Editing a nanobody against Killer protein from Alphaproteobacteria

Target sequence, possibly a single domain of the protein: MLLHSRIRHKGLKRLVAKGDQRGLNSGWVPRIKRILNALDVAVSPMELDMPGWRLHELKGERAGTFSVRVTGNWRVTFRWDDEGPYDVHLEDYHGS

Starting nanobody, numbered sequentially along the chain: EVQLVESGGGLVQAGESLRLSCAASGSISSVRNVGWYRQPPGKQREGVAAILITGLIEYAESVKGRFAISKANAKNTVYLQMNSLRPEDTAVYYCKVLDRYALYWGQGTQVTVSS

Here is the predicted structure of the unmutated complex.
């Protein structure tokens, strides 16, 4: 279950808590909703291994953080504990 | 332990259709994610289509509008309908099932599309 209290990004938090998409690119909202809905019911990060989502675990200092692709370099990132996804964020990925 | 057996592959001409089946040896009613992957010659395995337990379906961009994934729980079978096949669809196609934390793969079925 994805609680708004476990979300870092203000726009995602607002979307989950109130259905309010202010602060999010309107063209991305359908994809973001699909990702957040999947996170809400998932029992493991592996469930988000969907075509085009490019699920992977980040390396180095960010080990334990997972990433799925929204568009371009933009990612939904999240960590996982025994209660599910947490530290859910939306960020521009500047790998390397 | 769940075994997956793919069938329905073969040699076809560009523009033709094939229907792949993935028969599971056990119940798939509670599986979290089922999907089809493919490995083109000399390339890495890539995702083609997947269904979450919620009913969410995603396709690779290259197959959208041509392929359709479905699941028949009563038959413990996952399908991939492949229409308007192209030479670049040539690959070994694999079925994948995620059953809570356990990941199962089939052994694959060859699809070859000649021009």
């Amino acid at each position: 279950m994805l609680l708004h209290s476990r979300i870092r990004h203000k726009g995602l938090k607002r979307l989950v808590a109130k259905g309010d998409q202010r602060g999010l690119n309107s063209g991305w909202v359908p994809r973001i909703k699909r990702i957040l809905n999947a996170l809400d019911v998932a029992v493991s990060p592996m469930e988000l291994d969907m075509p085009g989502w490019r699920l992977h675990e980040l390396k180095g200092e960010r080990a334990g953080t997972f990433s799925v692709r929204v568009t371009g370099n933009w990612r939904v990132t999240f960590r996982w504990d025994d209660e599910g996804p947490y530290d859910v964020h939306l960020e521009d990925y500047h790998g390397s | 332990e769940v075994q997956l057996v793919e069938s329905g592959g073969g040699l076809v001409q560009a523009g033709e259709s094939l229907r792949l089946s993935c028969a599971a040896s056990g119940s798939i009613s509670s599986v979290r994610n089922v999907g089809w992957y493919r490995q083109p010659p000399g390339k890495q395995r890539e995702g083609v289509a997947a269904i979450l337990i919620t009913g969410l379906i995603e396709y690779a961009e290259s197959v959208k509008g041509r392929f359709a994934i479905s699941k028949a729980n009563a038959k413990n079978t996952v399908y991939l309908q492949m229409n308007s096949l192209r030479p670049e669809d040539t690959a070994v196609y694999y079925c994948k099932v995620l059953d809570r934390y356990a990941l199962y793969w089939g052994q694959g079925t060859q699809v070859t599309v000649s021009s």

Every structure and effect described here comes from computational prediction rather than measurement.

The first design combines p.Ala50Val, p.Leu56Ile and p.Glu58Asn in CDR2 with p.Tyr101Trp in CDR3, and predicted binding is much weaker. In the parent sequence, the edited CDR2 residues together cover the target's Arg34, Met50, Pro51 and Trp53, while Tyr101 rests against target Ser44. The variant has no reliable binding pose, and no single edit can be blamed. The parent stays.

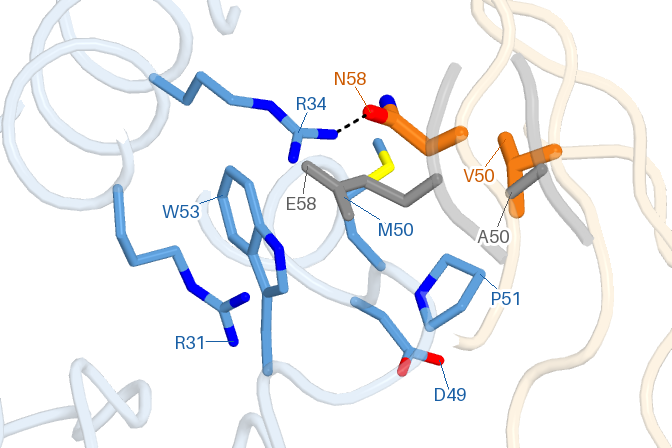
Binder edits p.Glu58Asn and p.Ala50Val near target Arg34, Met50, Pro51 and Trp53, with old side chains gray, new ones orange and target residues blue. In every panel, a dashed line is a polar contact in that particular model; the text goes by what most predictions agree on, which may be fewer bonds.

With p.Arg32Asp in CDR1, predicted affinity falls steeply. Binder Arg32 forms a salt bridge with target Glu47, hydrogen-bonds to the backbone of Val41 and lies against Val43. Aspartate is shorter and would face Glu47 with a like charge, which may be why no convincing complex emerges. Arginine stays.

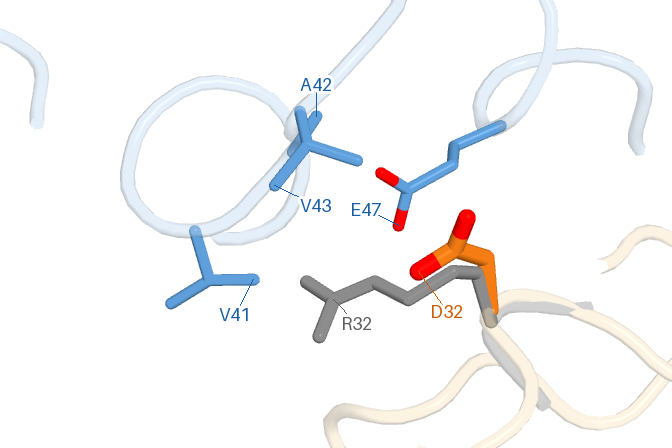
The p.Arg32Asp variant overlaid on the parent's pose, beside target Val41, Val43 and Glu47.

Together, p.Arg32Gly, p.Asn33Asp, p.Glu58Asp and p.Leu98Ala give far weaker predicted binding. They remove the binder's Arg32 side chain, put an acid where Asn33 bonds to the backbone of target Glu47 and Asp49, shorten the partner of target Arg34, and trim a CDR3 leucine lying on target Met46 and Glu47. The placement becomes uncertain and the effects cannot be separated. None is kept.

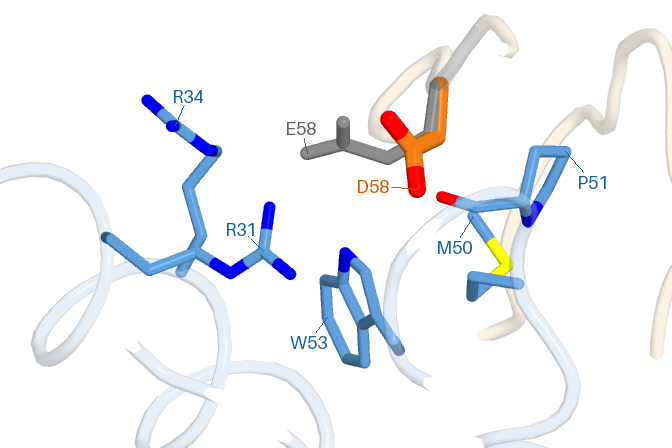
The p.Glu58Asp edit overlaid on the parent's pose, near target Arg34, Met50 and Trp53.

Predicted affinity falls with p.Asn33Arg in CDR1. The binder's asparagine hydrogen-bonds to the backbone of target Glu47 and Asp49. Arginine instead bonds to the backbone of Met46 and leans on Asp49 and Met50, without forming a salt bridge. The site seems to suit a more compact residue, and the edit is dropped.

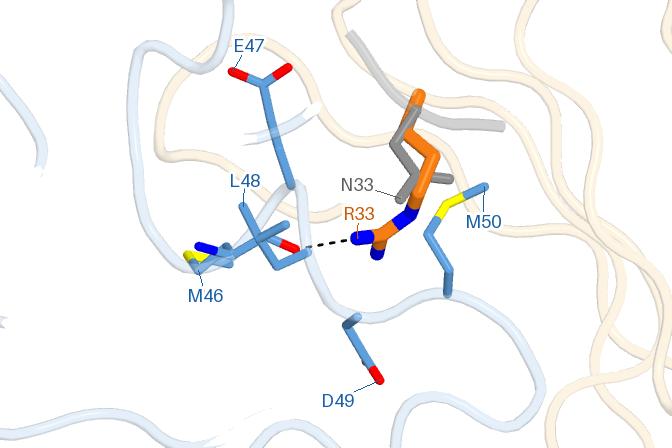
Binder p.Asn33Arg beside target Met46, Glu47, Asp49 and Met50.

Next, p.Leu56Pro in CDR2 makes predicted binding much weaker. Binder Leu56 sits against target Arg34, Met50 and Trp53. Proline has less reach and constrains the backbone, either of which could account for the lack of a dependable pose. The parent is retained.

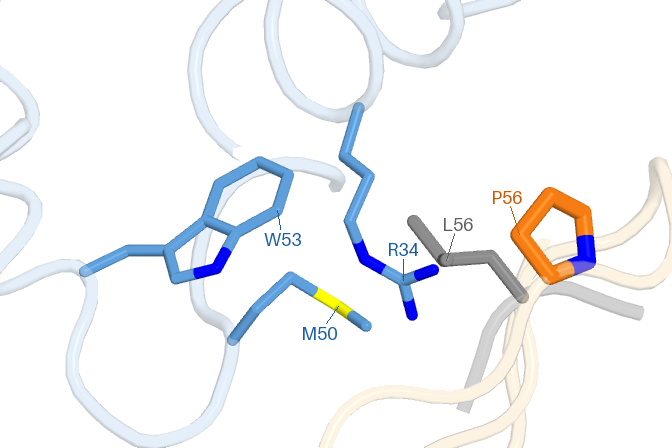
Binder p.Leu56Pro near target Arg34, Met50 and Trp53.

The design with p.Ala50Arg shows a large fall in predicted affinity. The small CDR2 alanine fits against target Met50 and Pro51, where a long, charged side chain probably has no room. The variant cannot be placed with confidence, so alanine stays.

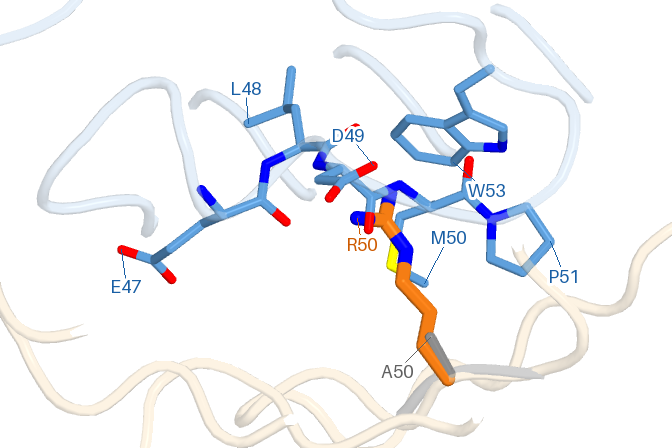
The p.Ala50Arg variant overlaid on the parent's pose, near target Asp49, Met50 and Pro51.

With p.Leu56Met, predicted binding is stronger. The binder's methionine keeps leucine's contacts with target Arg34 and Trp53 but gives up the one with Met50, so added contact does not explain the gain. A flexible, unbranched hydrophobic chain may simply settle better against the arginine's stem and the tryptophan ring. This design becomes the parent sequence.

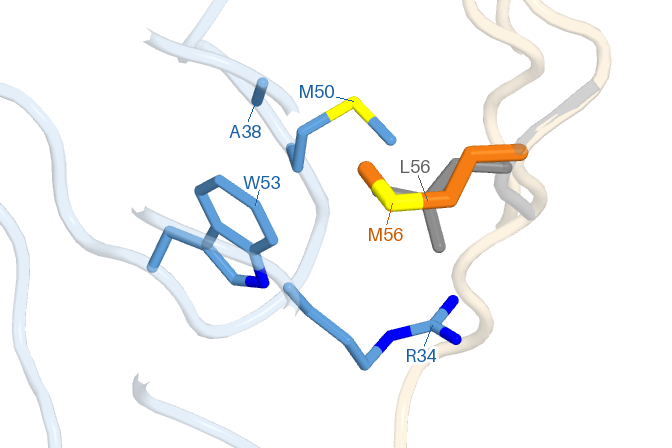
Binder p.Leu56Met among target Arg34, Ala38, Met50 and Trp53.

Under p.Arg32His, predicted affinity falls sharply. Histidine is shorter than arginine and mostly neutral, so it is unlikely to sustain both the salt bridge to target Glu47 and the bond to the Val41 backbone. As with aspartate, no trustworthy pose results, and binder Arg32 is retained.

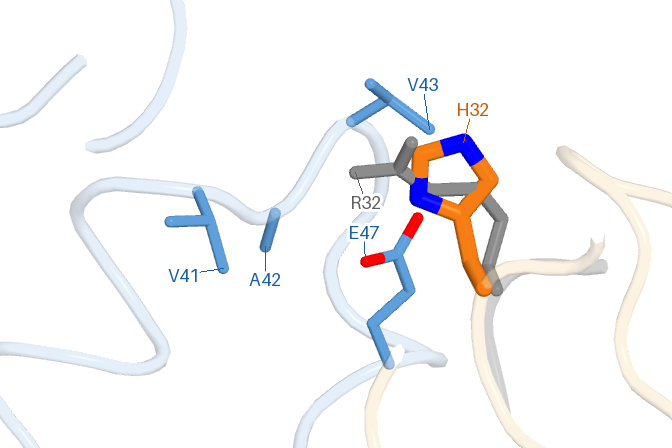
Binder p.Arg32His near target Val41, Val43 and Glu47.

The CDR2 edit p.Leu52Phe leaves predicted binding essentially unchanged. The ring keeps leucine's contacts with target Ala38 and Met50 and also reaches Val41 and Glu47, while binder Tyr101 loses touch with target Ser44. Extra packing here brings no evident net benefit, and the edit is not adopted.

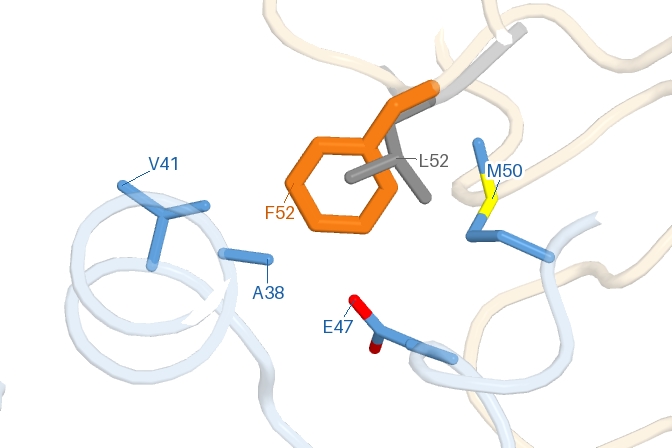
Binder p.Leu52Phe among target Ala38, Val41, Glu47 and Met50.

Predicted affinity holds about level with p.Tyr59Phe. This CDR2 residue only grazes target Pro51 with either ring, so its hydroxyl appears to matter little to the interface. The parent is unchanged.

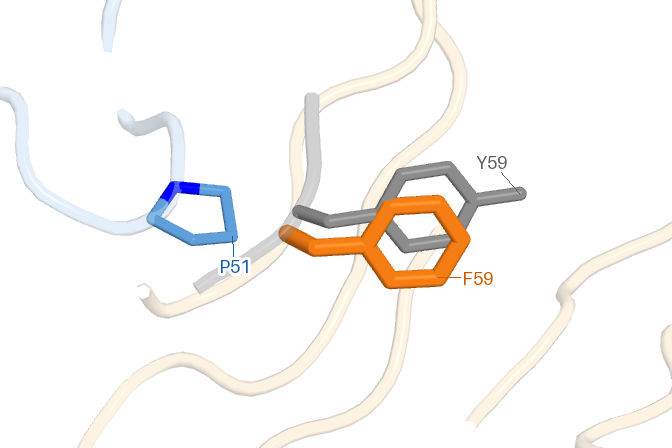
Binder p.Tyr59Phe near target Pro51.

For p.Glu58Gln, predicted binding is far weaker. Binder Glu58 pairs with target Arg34 and lies against Met50 and Trp53. Glutamine has nearly the same shape but no charge, and it yields no well-defined complex, which points to the salt bridge as an anchor. Glutamate stays.

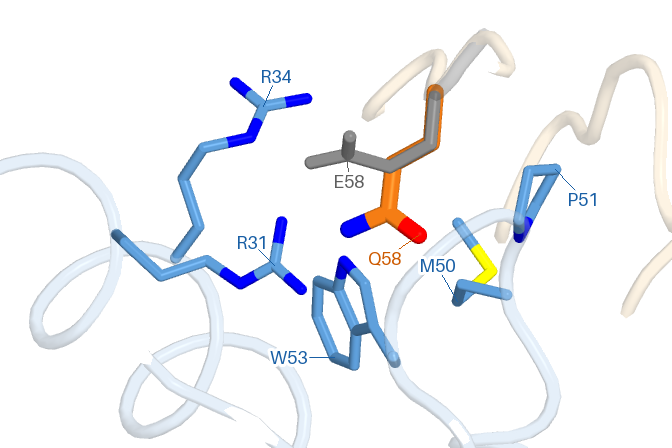
The p.Glu58Gln variant overlaid on the parent's pose, near target Arg34, Met50 and Trp53.

The edit p.Met56Asp brings a steep fall in predicted affinity. Aspartate still touches target Arg34, without a salt bridge, but loses methionine's contact with Trp53. Elsewhere, binder Glu58 gains a hydrogen bond to target Trp53, and binder Asn33 loses its bond to the target's Asp49 backbone. Position 56 apparently needs hydrophobic reach more than a charge opposite to the target's arginine, and methionine is kept.

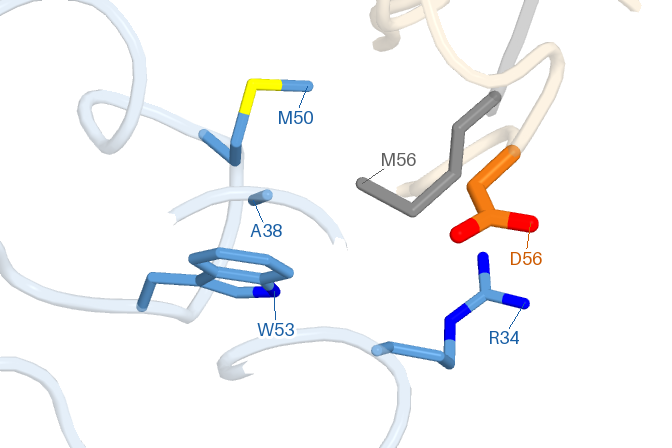
Binder p.Met56Asp near target Arg34, Met50 and Trp53.

With p.Ile57Arg in CDR2, predicted binding is weaker. Both residues hydrogen-bond to target Arg34 through their own backbone, and binder Leu52 gains a contact with target Glu47, so the contacts do not explain the loss. Added positive charge near Arg34 is one possible cause. The edit is discarded.

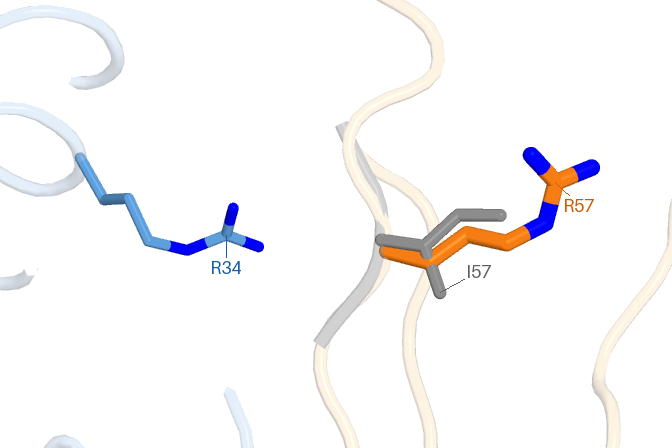
Binder p.Ile57Arg beside target Arg34.

At the same position, p.Ile57Val makes little difference to predicted affinity. The backbone bond to target Arg34 persists, and valine, like isoleucine, is uncharged and branched close to the main chain. The parent keeps isoleucine.

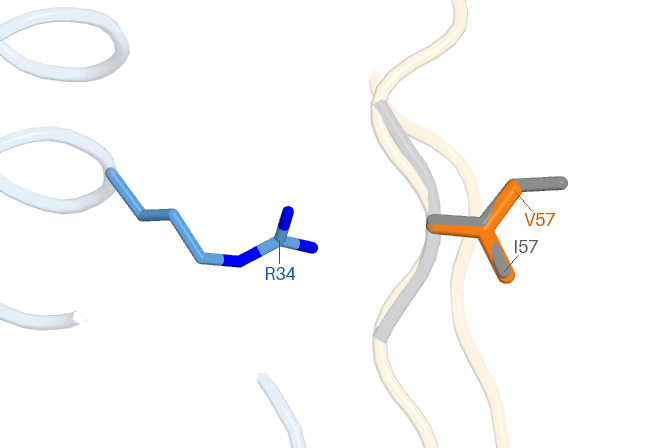
Binder p.Ile57Val beside target Arg34.

Predicted affinity rises with p.Leu52Asn. Where the binder's leucine presses on target Ala38 and Met50, asparagine only brushes them, and binder Asn33 loses its bond to the target's Asp49 backbone. These changes do not account for the gain, although, along with the neutral result for phenylalanine, they suggest that hydrophobic packing at 52 is dispensable. This design is the new parent sequence.

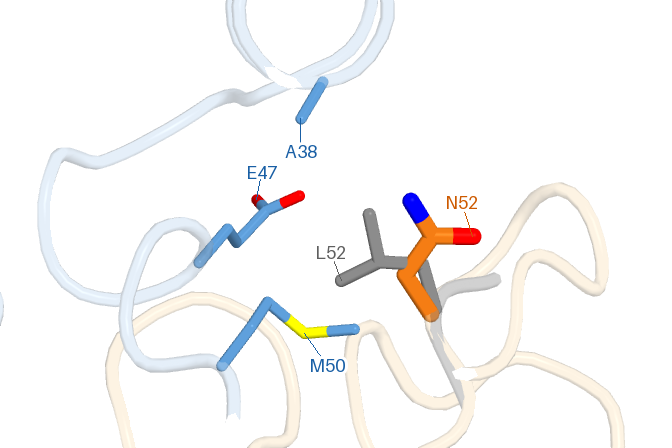
Binder p.Leu52Asn near target Ala38, Glu47 and Met50.

The combination of p.Ser29Thr and p.Asn33Val in CDR1, p.Thr54Val in CDR2 and p.Leu103Glu in CDR3 gives stronger predicted binding. Binder position 29 has no stable target contact before or after. Val33 trades a hydrogen bond to the backbone of target Glu47 for packing against that residue, and Val54 keeps threonine's contact with target Val41, now with a fully nonpolar side chain. Binder Glu103 still lies on target Met46 but brings a like charge near Asp49. Elsewhere in CDR3, the backbone of Arg100 gains a hydrogen bond to target Ser44, and Tyr101 gains contacts with target Pro45 and Met46. A closer CDR3 fit may contribute, but no edit can be credited alone. All are carried forward.

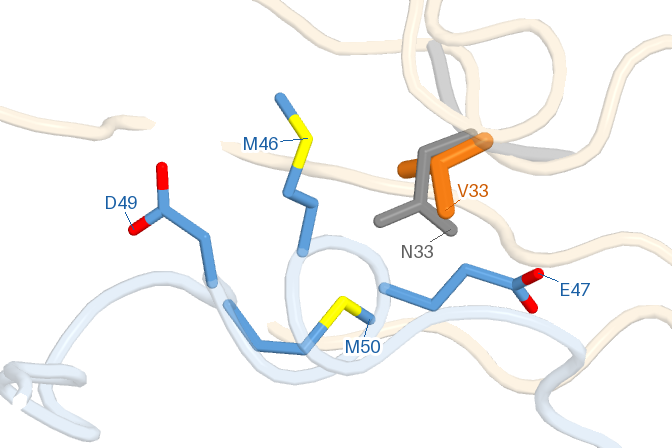
Binder p.Asn33Val near target Met46, Glu47, Asp49 and Met50.

This design is the best overall, with a confidently modelled interface and much stronger predicted binding than the starting nanobody. It carries p.Ser29Thr, p.Asn33Val, p.Leu52Asn, p.Thr54Val, p.Leu56Met and p.Leu103Glu.

Final sequence: EVQLVESGGGLVQAGESLRLSCAASGSITSVRVVGWYRQPPGKQREGVAAINIVGMIEYAESVKGRFAISKANAKNTVYLQMNSLRPEDTAVYYCKVLDRYAEYWGQGTQVTVSS

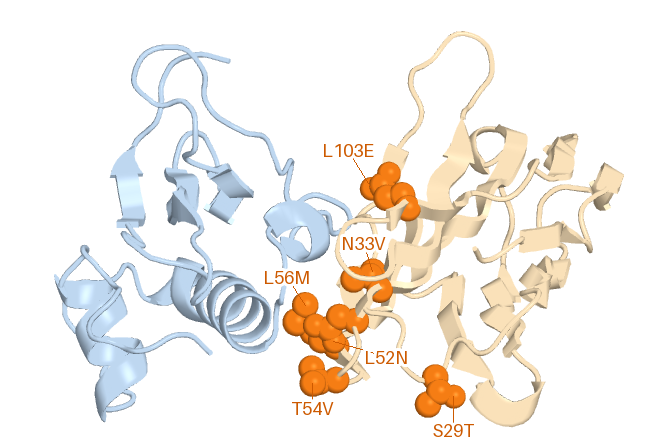
The whole final complex, with the target pale blue, the binder pale orange and side chains that differ from the start as orange spheres.

Against this target, the predictions favor charged anchors around a hydrophobic patch. The binder's arginine at 32 pairs with target Glu47 and its glutamate at 58 with target Arg34, and each single replacement tried at these positions greatly weakens predicted binding. Binder Lys96 and framework Tyr37 engage target Asp49, while Leu98, Arg100 and Tyr101 cover the target stretch from Val43 to Glu47, though none of these is tested alone.

Between the anchors, the predictions favor a small residue at binder position 50 against target Met50 and Pro51, and a long, flexible hydrophobe at 56 against target Arg34 and Trp53. Position 57 binds through its backbone and accepts isoleucine or valine, while 52 does better with asparagine than with leucine or phenylalanine. Valines at 33 and 54 are supported only as part of a combination. The changes to avoid are removing either anchor's charge, placing proline or aspartate at 56, and introducing arginine at 33, 50 or 57.